Antibody Fv variants against a bacterial NifU domain protein

The starting design is an antibody Fv that sits against helices of a bacterial NIF system FeS cluster assembly NifU C-terminal domain-containing protein. All structures and binding effects here are computed and await experimental testing. Numbering is sequential along each chain.

Target: MAPLNAPRKLNKTEKIVLKAIDDLRPYLHNDGGDMELVEITSDNRVIVKLLGACKTCSVSPVTMKAGLEENLKLLIPEIVSVEALQE

Starting design: VH: EVQLVQSGAEVKKPGSSVKVSCKASGGTFSDDAVSWVRQAPGQGLEWMGVILTLVQVANYAQKFQGRVTITADESTSTAYMELSSLRSEDTAVYYCARRNQQDTRNSPPYWGQGTLVTVSS VL: NFMLTQPHSVSESPGKTVTISCTRSSGKIANYGVQWYQQRPGSAPTTVIYENSNRPSGVPDRFSGSIDSSSNSASLTISGLKTEDEADYYCQSRGFNLAVYVFGGGTKLTVL

Here is the predicted structure of the unmutated complex.
């Protein structure tokens, strides 16, 4: 089931995913946005929430989601997808 | 007091393989990225690949893809680099470098002492 | 796929200041973190700057690193040059791929 909200030791997948998101933050902050991890599903889908209101940003949410997905699949081949929450 | 100690120098014939070890002490090996970097005589540093020990995933520079294998043994805190189908141009000093990959903002890379590999007929 | 370009050599007198540049060919250099390594003749490299501007313990504060976004470059600045600073210096950064690293070609610093 989904990870608990209470503080706990992160598993290996969570450590890699959170670090990868953190490495992307300079990109996101440059365009007035951010990203946070919502959940890693039991079938290895990574659910993120895109933050910020920059509609005219030079980096599209689709491109950044695809970039995170490409990196995660390289590092953790079992990852199925990175999916952004709608609204 | 992070340290890396590499295996000793090797002399190899063309067509053979070499496996260099890199034993880590200090820090948390399971959080490390361990890179292998070589330097031919009189030349610059050339990145060969990396292993992320937390997930045991290796990635290689395209030039070495198919000839290099990088592994890590958590129980001995030792990384290995194996280079196959050796040629004379593979004569170089081979370095390992480690960094806490989970805390890169506070973790500098640390380098091993180097291992000379000489490939000659 | 990107390159990091450094000058082949620089020289300066003891006590003076030198700056070594490292220019990234694609992608904004500020997004990736830059390391600087010193390699004295016959020795393994050592880290003098990591993550653009941080000094490891034991590295003198006369070593500093900076980023110039307008030229898409990083710089290593060494003030109060000493003869012991004579070495090869390499910059290194990562790609957008988190498991790919690239080194600059290196810069030979001569202290005259």
């Amino acid at each position: 089931m989904a990870p608990l909200n209470a503080p706990r030791k992160l598993n290996k997948t969570e450590k890699i995913v959170l670090k990868a998101i953190d490495d992307l933050r300079p990109y996101l902050h440059n365009d007035g946005g951010d990203m946070e991890l919502v959940e890693i599903t039991s079938d290895n889908r990574v659910i993120v929430k895109l933050l910020g209101a920059c509609k005219t940003c030079s980096v599209s949410p689709v491109t950044m989601k695809a970039g995170l997905e490409e990196n995660l699949k390289l590092l953790i081949p079992e990852i199925v997808s990175v999916e952004a929450l709608q609204e | 007091e992070v340290q890396l100690v590499q295996s000793g120098a090797e002399v190899k014939k063309p067509g053979s393989s070499v496996k260099v070890s890199c034993k880590a002490s200090g820090g948390t090996f399971s959080d490390d990225a361990v890179s292998w970097v070589r330097q031919a005589p009189g030349q610059g540093l050339e990145w060969m690949g990396v292993i992320l020990t937390l997930v045991q995933v290796a990635n290689y520079a395209q030039k070495f893809q198919g000839r290099v294998t990088i592994t890590a043994d958590e129980s001995t805190s030792t990384a290995y680099m194996e280079l196959s189908s050796l040629r004379s141009e593979d004569t170089a000093v081979y370095y390992c470098a480690r960094r806490n990959q989970q805390d890169t903002r506070n973790s500098p890379p640390y380098w091993g002492q180097g291992t000379l590999v000489t490939v000659s007929s | 796929n990107f390159m990091l370009t450094q000058p082949h050599s620089v020289s300066e007198s003891p006590g003076k200041t030198v700056t070594i540049s490292c220019t990234r060919s694609s992608g904004k250099i500020a997004n990736y973190g830059v390391q600087w390594y010193q390699q004295r003749p016959g020795s393994a490299p050592t880290t003098v700057i990591y993550e653009n501007s941080n000094r490891p313990s034991g590295v003198p504060d006369r070593f500093s690193g900076s980023i110039d976004s307008s030229s898409n470059s990083a710089s290593l600045t060494i003030s109060g040059l000493k003869t012991e600073d004579e070495a090869d210096y390499y910059c290194q950064s990562r790609g957008f791929n988190l498991a790919v690293y690239v080194f600059g070609g290196g810069t030979k610093l001569t202290v005259l």

On the heavy chain, Leu52, Leu54, Val55 and Val57 cover the area around target Ile16 and Leu75, Thr104 hydrogen-bonds to target Lys19, and Asp31 and Arg105 form salt bridges. On the light chain, Arg94, Phe96 and Leu98 gather around target Asp23 and Asn71, while Asn31 reaches target Tyr27 and Asn30. This design is the first reference, and any variant that outranks the reference replaces it.

Step 1 changes light phenylalanine 96 to isoleucine and light leucine 98 to tyrosine. Phe96 touches target Leu24 and Gly67, Leu98 touches Ala20, Asp23 and Asn71, and both backbones hydrogen-bond to Asn71. Predicted binding is reduced. No reliable pose emerges, and the two effects cannot be separated.

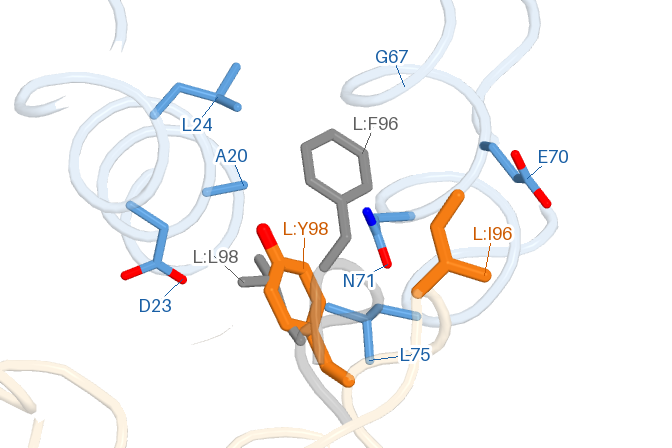
Light Phe96 to Ile and Leu98 to Tyr near target Leu24 and Asn71, with old side chains gray, new ones orange and target residues blue. Here and below, any dashes link polar atoms that lie close in one sampled model; the text follows the consensus of the predictions, so the two can differ.

Step 2 swaps heavy valine 55 to isoleucine and light leucine 98 to proline. Val55 rests on target Ile16, and Leu98 bonds to target Asn71. The variant scores below the reference. Its placement is uncertain, though proline's missing backbone NH could matter.

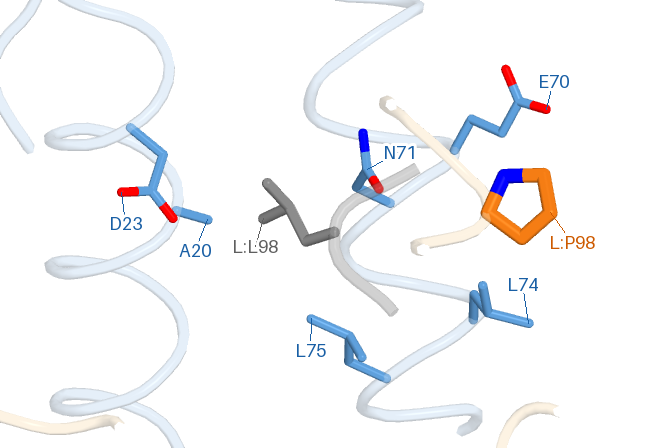
Light Leu98 to Pro, overlaid on the earlier pose, near target Ala20, Asp23 and Asn71.

Step 3 takes light arginine 94 to asparagine. The arginine lies against target Asp23 and hydrogen-bonds to its backbone. The swap is expected to hurt. Asparagine may be too short to reach, but no dependable structure confirms this.

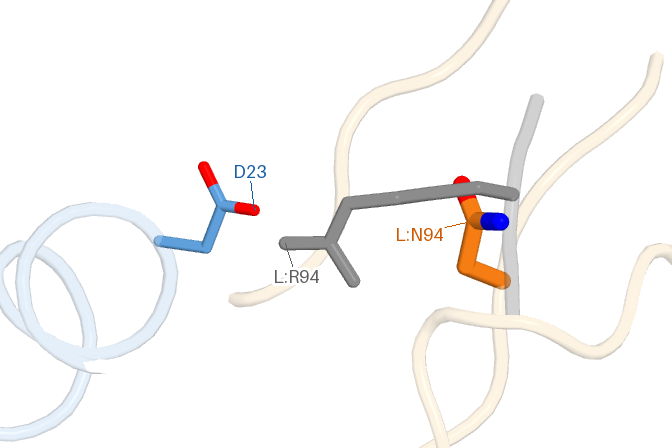
Light Arg94 to Asn beside target Asp23.

Step 4 changes light asparagine 31 to phenylalanine, where it touches target Tyr27 and hydrogen-bonds to Asn30. The result is a predicted loss. The pose is unresolved, but the ring's inability to form that bond may contribute.

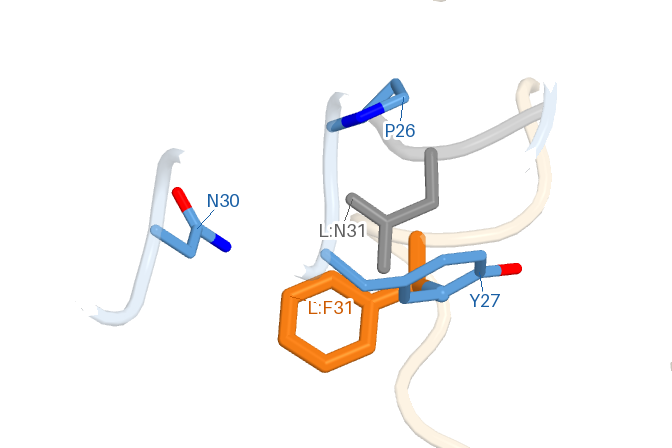
Light Asn31 to Phe near target Pro26, Tyr27 and Asn30.

Step 5 combines heavy aspartate 31 to serine with light alanine 99 to glycine. Asp31 pairs with target Lys15, while Ala99 has no lasting contact. By the model, this variant is less likely to bind. Without a trustworthy pose, lost charge and added flexibility are only guesses at the cause.

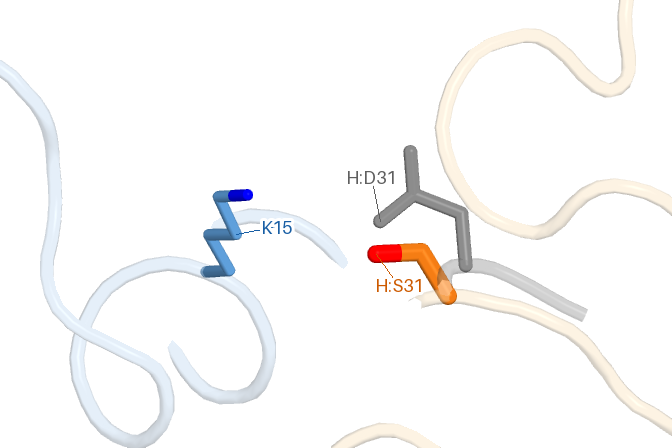
Heavy Asp31 to Ser, overlaid on the earlier pose, beside target Lys15.

Step 6 swaps heavy leucine 54 to arginine, where it lies against target Lys12, Lys15 and Ile16. Predicted binding is reduced. The geometry is uncertain, but a positive charge beside two lysines is plausibly repelled.

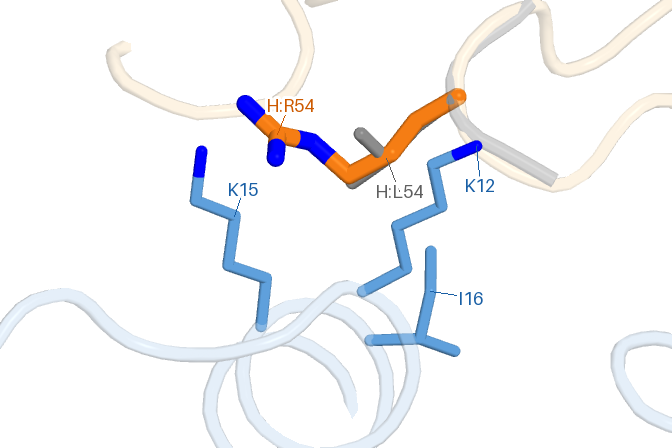
Heavy Leu54 to Arg, overlaid on the earlier pose, near target Lys12, Lys15 and Ile16.

Step 7 pairs heavy leucine 54 to arginine with heavy arginine 105 to asparagine. Leu54 meets those same lysines, and Arg105 forms a salt bridge with target Asp22. The pair scores below the reference. It cannot be placed reliably, though both swaps may worsen the charge match.

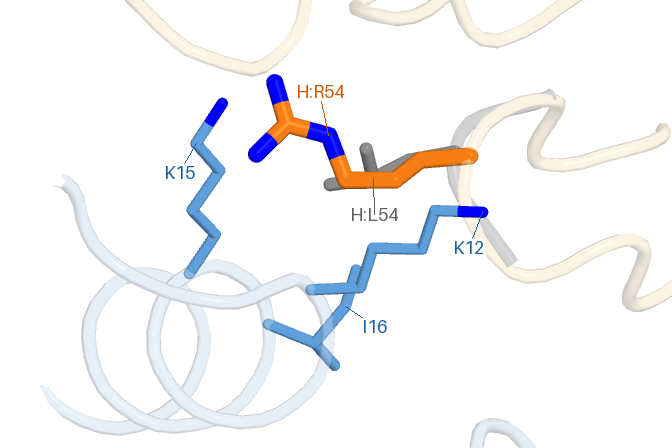
Heavy Leu54 to Arg, laid onto the earlier pose, beside target Lys12, Lys15 and Ile16.

Step 8 changes heavy glutamine 101 to tryptophan in CDR-H3, where the glutamine only grazes target Lys19. The predicted gain is large, and this becomes the reference. Trp101 lies against target Ile16, Lys19 and Leu75, and its backbone hydrogen-bonds to Lys19. Covering this nonpolar surface probably outweighs the loss of the heavy Asp31 salt bridge.

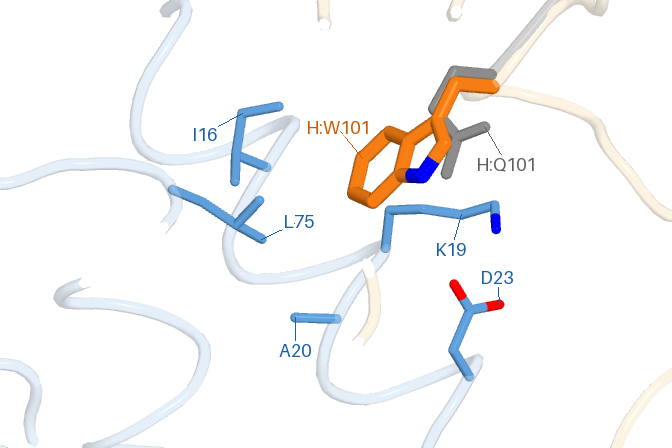
Heavy Gln101 to Trp near target Ile16, Lys19 and Leu75.

Step 9 swaps heavy arginine 105 to lysine and light asparagine 97 to aspartate. Arg105 pairs with target Asp22, and Asn97 brushes target Asn71 and Leu74. Together the swaps are expected to hurt. Lysine keeps the salt bridge and CDR-H2 gains contacts, but light Phe96 loses its bond to target Asn71 and light Leu98 leaves target Ala20, suggesting a disturbed CDR-L3.

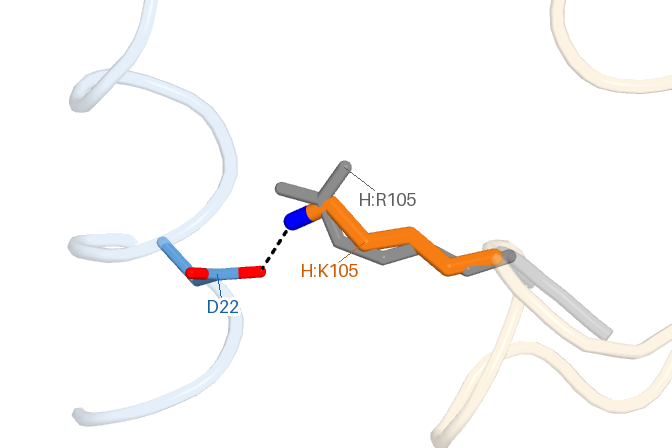
Heavy Arg105 to Lys beside target Asp22.

Step 10 takes heavy arginine 105 to alanine, again at the partner of target Asp22. Predicted binding is reduced. Alanine makes no persistent contact, so the missing salt bridge is the likely cause.

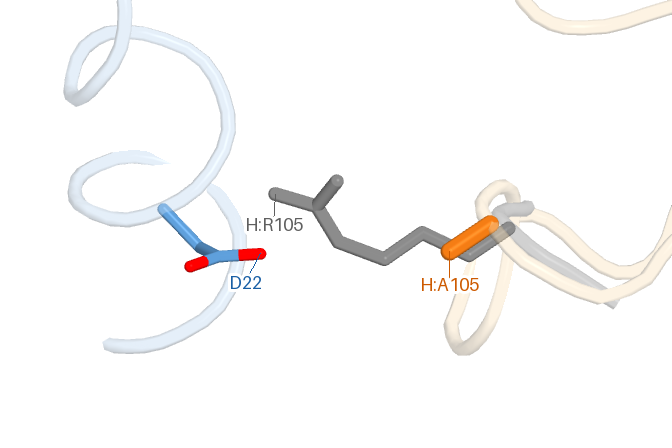
Heavy Arg105 to Ala beside target Asp22.

Step 11 changes light asparagine 31 to aspartate and light leucine 98 to isoleucine. Asn31 meets target Pro26, Tyr27 and Asn30, and Leu98 meets target Ala20, Asp23, Asn71 and Leu75. The variant scores far below the reference. Asp31 loses Tyr27, Ile98 loses Ala20 and Asp23, and heavy Thr104 stops bonding to target Lys19. Either the new charge or the altered branching could spoil the fit.

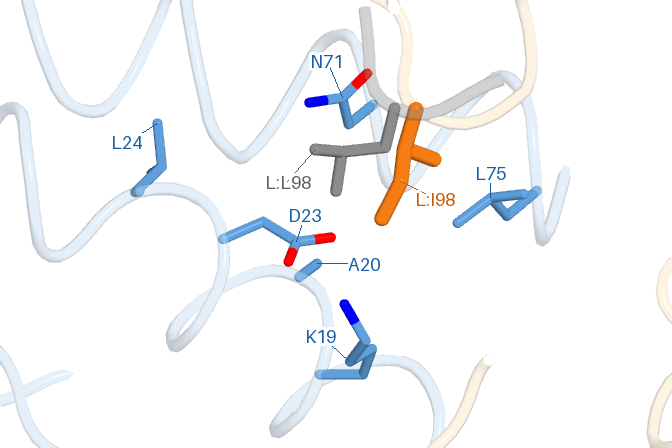
Light Leu98 to Ile near target Ala20, Asp23, Asn71 and Leu75.

Step 12 swaps light alanine 99 to valine and light valine 100 to leucine. Ala99 skims target Leu74 and Leu75, while Val100 has no regular contact. Predicted binding is improved, and both swaps carry forward. Val99 settles against both leucines, a plausible hydrophobic benefit, though Leu100 could act indirectly. Heavy Val57 gains target Pro77 and heavy Asn59 bonds to the Leu74 backbone, while heavy Val55 leaves target Ile16.

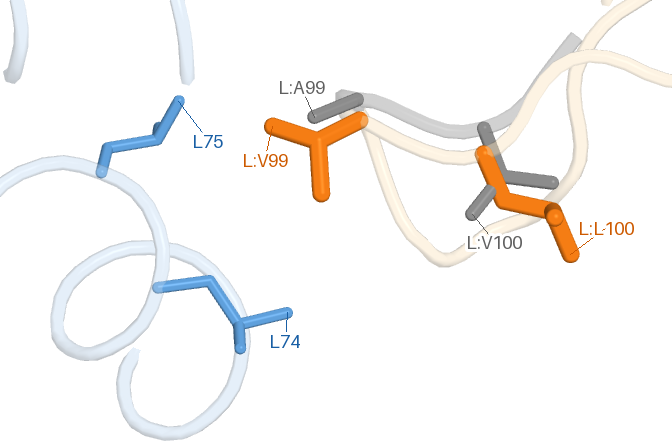
Light Ala99 to Val and Val100 to Leu with target Leu74 and Leu75.

Step 13 changes heavy glutamine 102 to phenylalanine, at a glancing contact with target Lys15, Ile16 and Lys19. The variant is more likely to bind, by the model, and becomes the reference. The ring rests on all three, probably suiting the isoleucine and the lysines' hydrocarbon stems. Heavy Asp31 and Val55 regain their contacts, while heavy Leu54 gives up Lys15 and Ile16, and heavy Val57 leaves target Pro77.

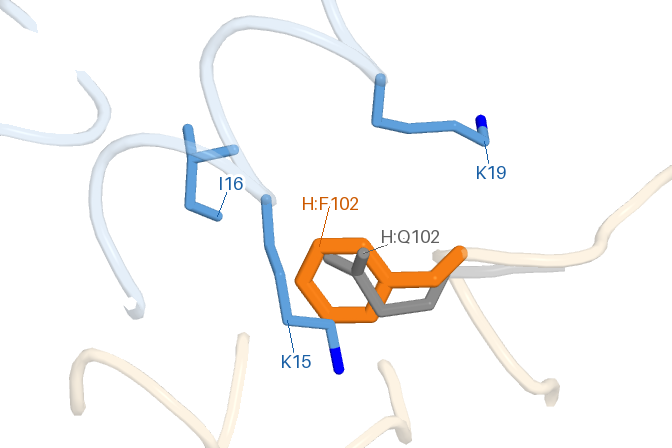
Heavy Gln102 to Phe near target Lys15, Ile16 and Lys19.

Step 14 takes heavy phenylalanine 102 to tryptophan on that same patch. This brings a predicted loss. Tryptophan touches the same residues, but the heavy Asp31 salt bridge disappears and light Val99 leaves target Leu75. The larger ring may shift the interface.

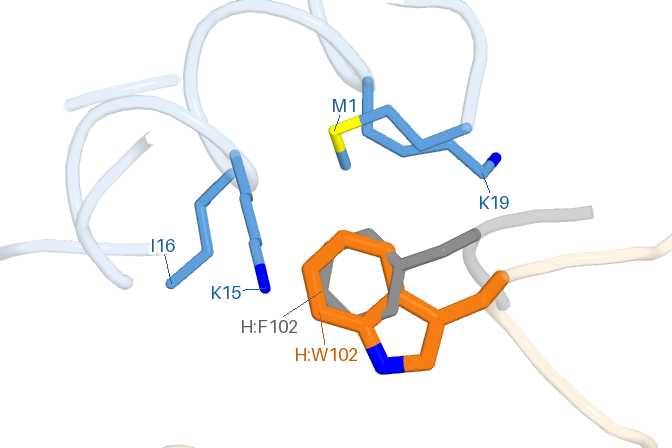
Heavy Phe102 to Trp near target Lys15, Ile16 and Lys19.

Step 15 swaps light leucine 98 to asparagine among target Ala20, Asp23 and Asn71. Predicted binding is reduced. Asn98 hydrogen-bonds to Asp23 but loses the other two, and the backbone bonds of heavy Trp101 and light Phe96 also go. A polar contact apparently cannot replace leucine's fit.

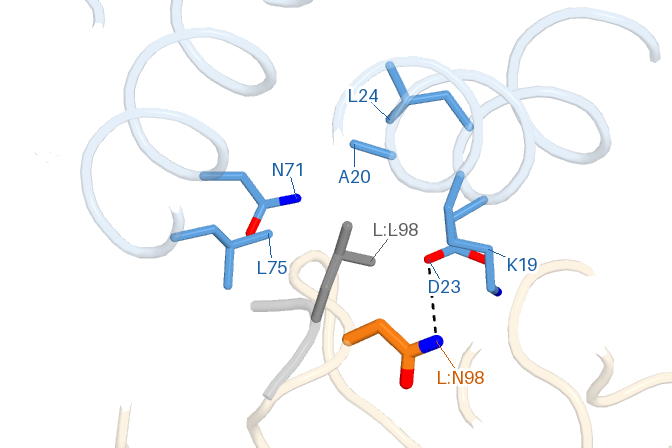
Light Leu98 to Asn near target Ala20, Asp23 and Asn71.

Step 16 changes light lysine 28 to histidine and light asparagine 97 to tryptophan. Lys28 grazes target Asn30, and Asn97 grazes target Asn71 and Leu74. The pair scores below the reference. His28 stays marginal, while Trp97 covers target Leu24, Met64, Gly67 and Asn71. It may crowd light Phe96, which loses Gly67 and its bond to Asn71.

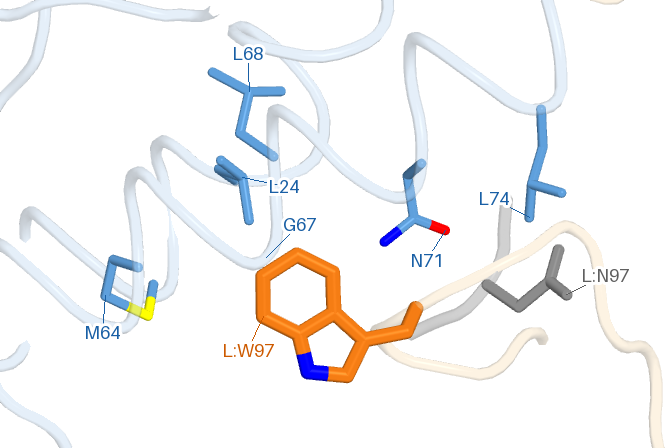
Light Asn97 to Trp near target Leu24, Met64, Gly67 and Asn71.

Step 17 swaps heavy phenylalanine 102 to serine and light leucine 98 to serine. The first covers target Lys15, Ile16 and Lys19, and the second Ala20, Asp23 and Asn71. A large predicted loss follows. Ser102 only brushes Lys19, while Ser98 hydrogen-bonds to Asp23 and Asn71. Those bonds probably cannot repay the nonpolar contact removed across the two sites.

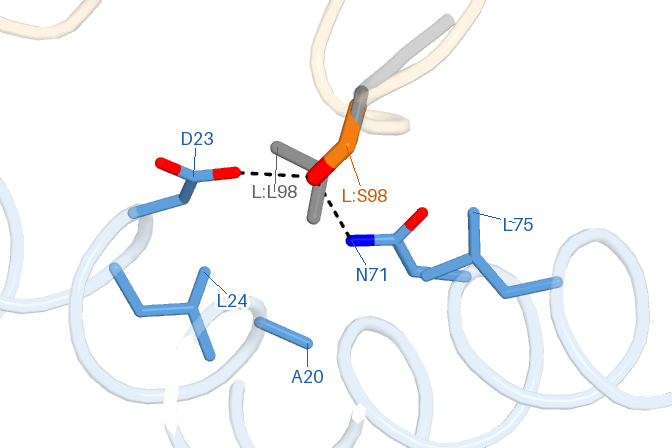
Light Leu98 to Ser near target Ala20, Asp23 and Asn71.

Step 18 takes heavy valine 55 to alanine, where it rests on target Ile16. Predicted binding is essentially unchanged, and the reference stays. Alanine only skims target Lys12, Ile16 and Leu75, perhaps at little cost because heavy Phe102 also covers Ile16.

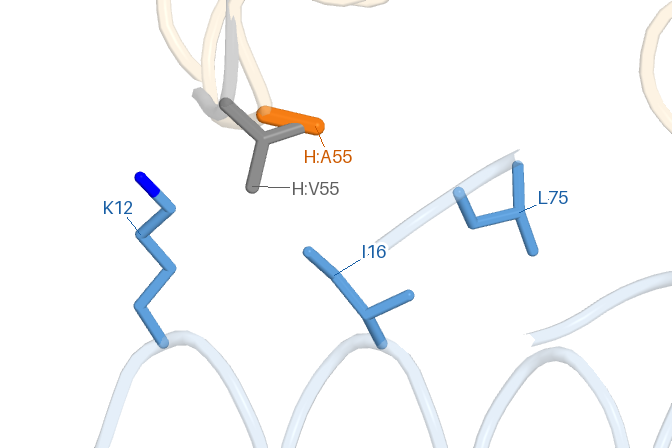
Heavy Val55 to Ala near target Lys12, Ile16 and Leu75.

The best design is that of step 13, carrying heavy Trp101 and Phe102 with light Val99 and Leu100. It scores far above the start, and its interface is predicted with confidence.

Final design: VH: EVQLVQSGAEVKKPGSSVKVSCKASGGTFSDDAVSWVRQAPGQGLEWMGVILTLVQVANYAQKFQGRVTITADESTSTAYMELSSLRSEDTAVYYCARRNWFDTRNSPPYWGQGTLVTVSS VL: NFMLTQPHSVSESPGKTVTISCTRSSGKIANYGVQWYQQRPGSAPTTVIYENSNRPSGVPDRFSGSIDSSSNSASLTISGLKTEDEADYYCQSRGFNLVLYVFGGGTKLTVL

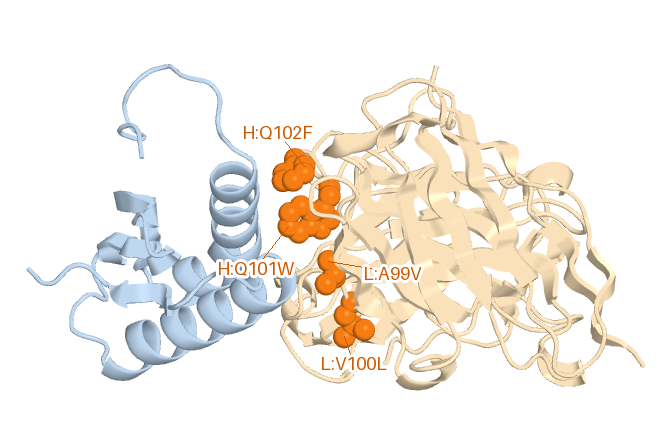
The final complex, with the target pale blue, the binder pale orange and side chains that differ from the start as orange spheres.

The predictions favor aromatic cover over target Lys15, Ile16, Lys19 and Leu75, with tryptophan at heavy 101 and phenylalanine at heavy 102. They favor leucine at light 98, alongside light Phe96, with both backbones bonded to target Asn71. Light Val99 appears to suit target Leu74 and Leu75, although it is tested only with Leu100. Around this core, they favor heavy Arg105 facing target Asp22, light Arg94 reaching the Asp23 backbone, and light Asn31 beside target Tyr27. Heavy 55 tolerates alanine.

They disfavor arginine at heavy 54 near the target's lysines, a larger ring at heavy 102, and a small polar residue at light 98. Added contacts seem to offer little when they displace those CDR-L3 already makes.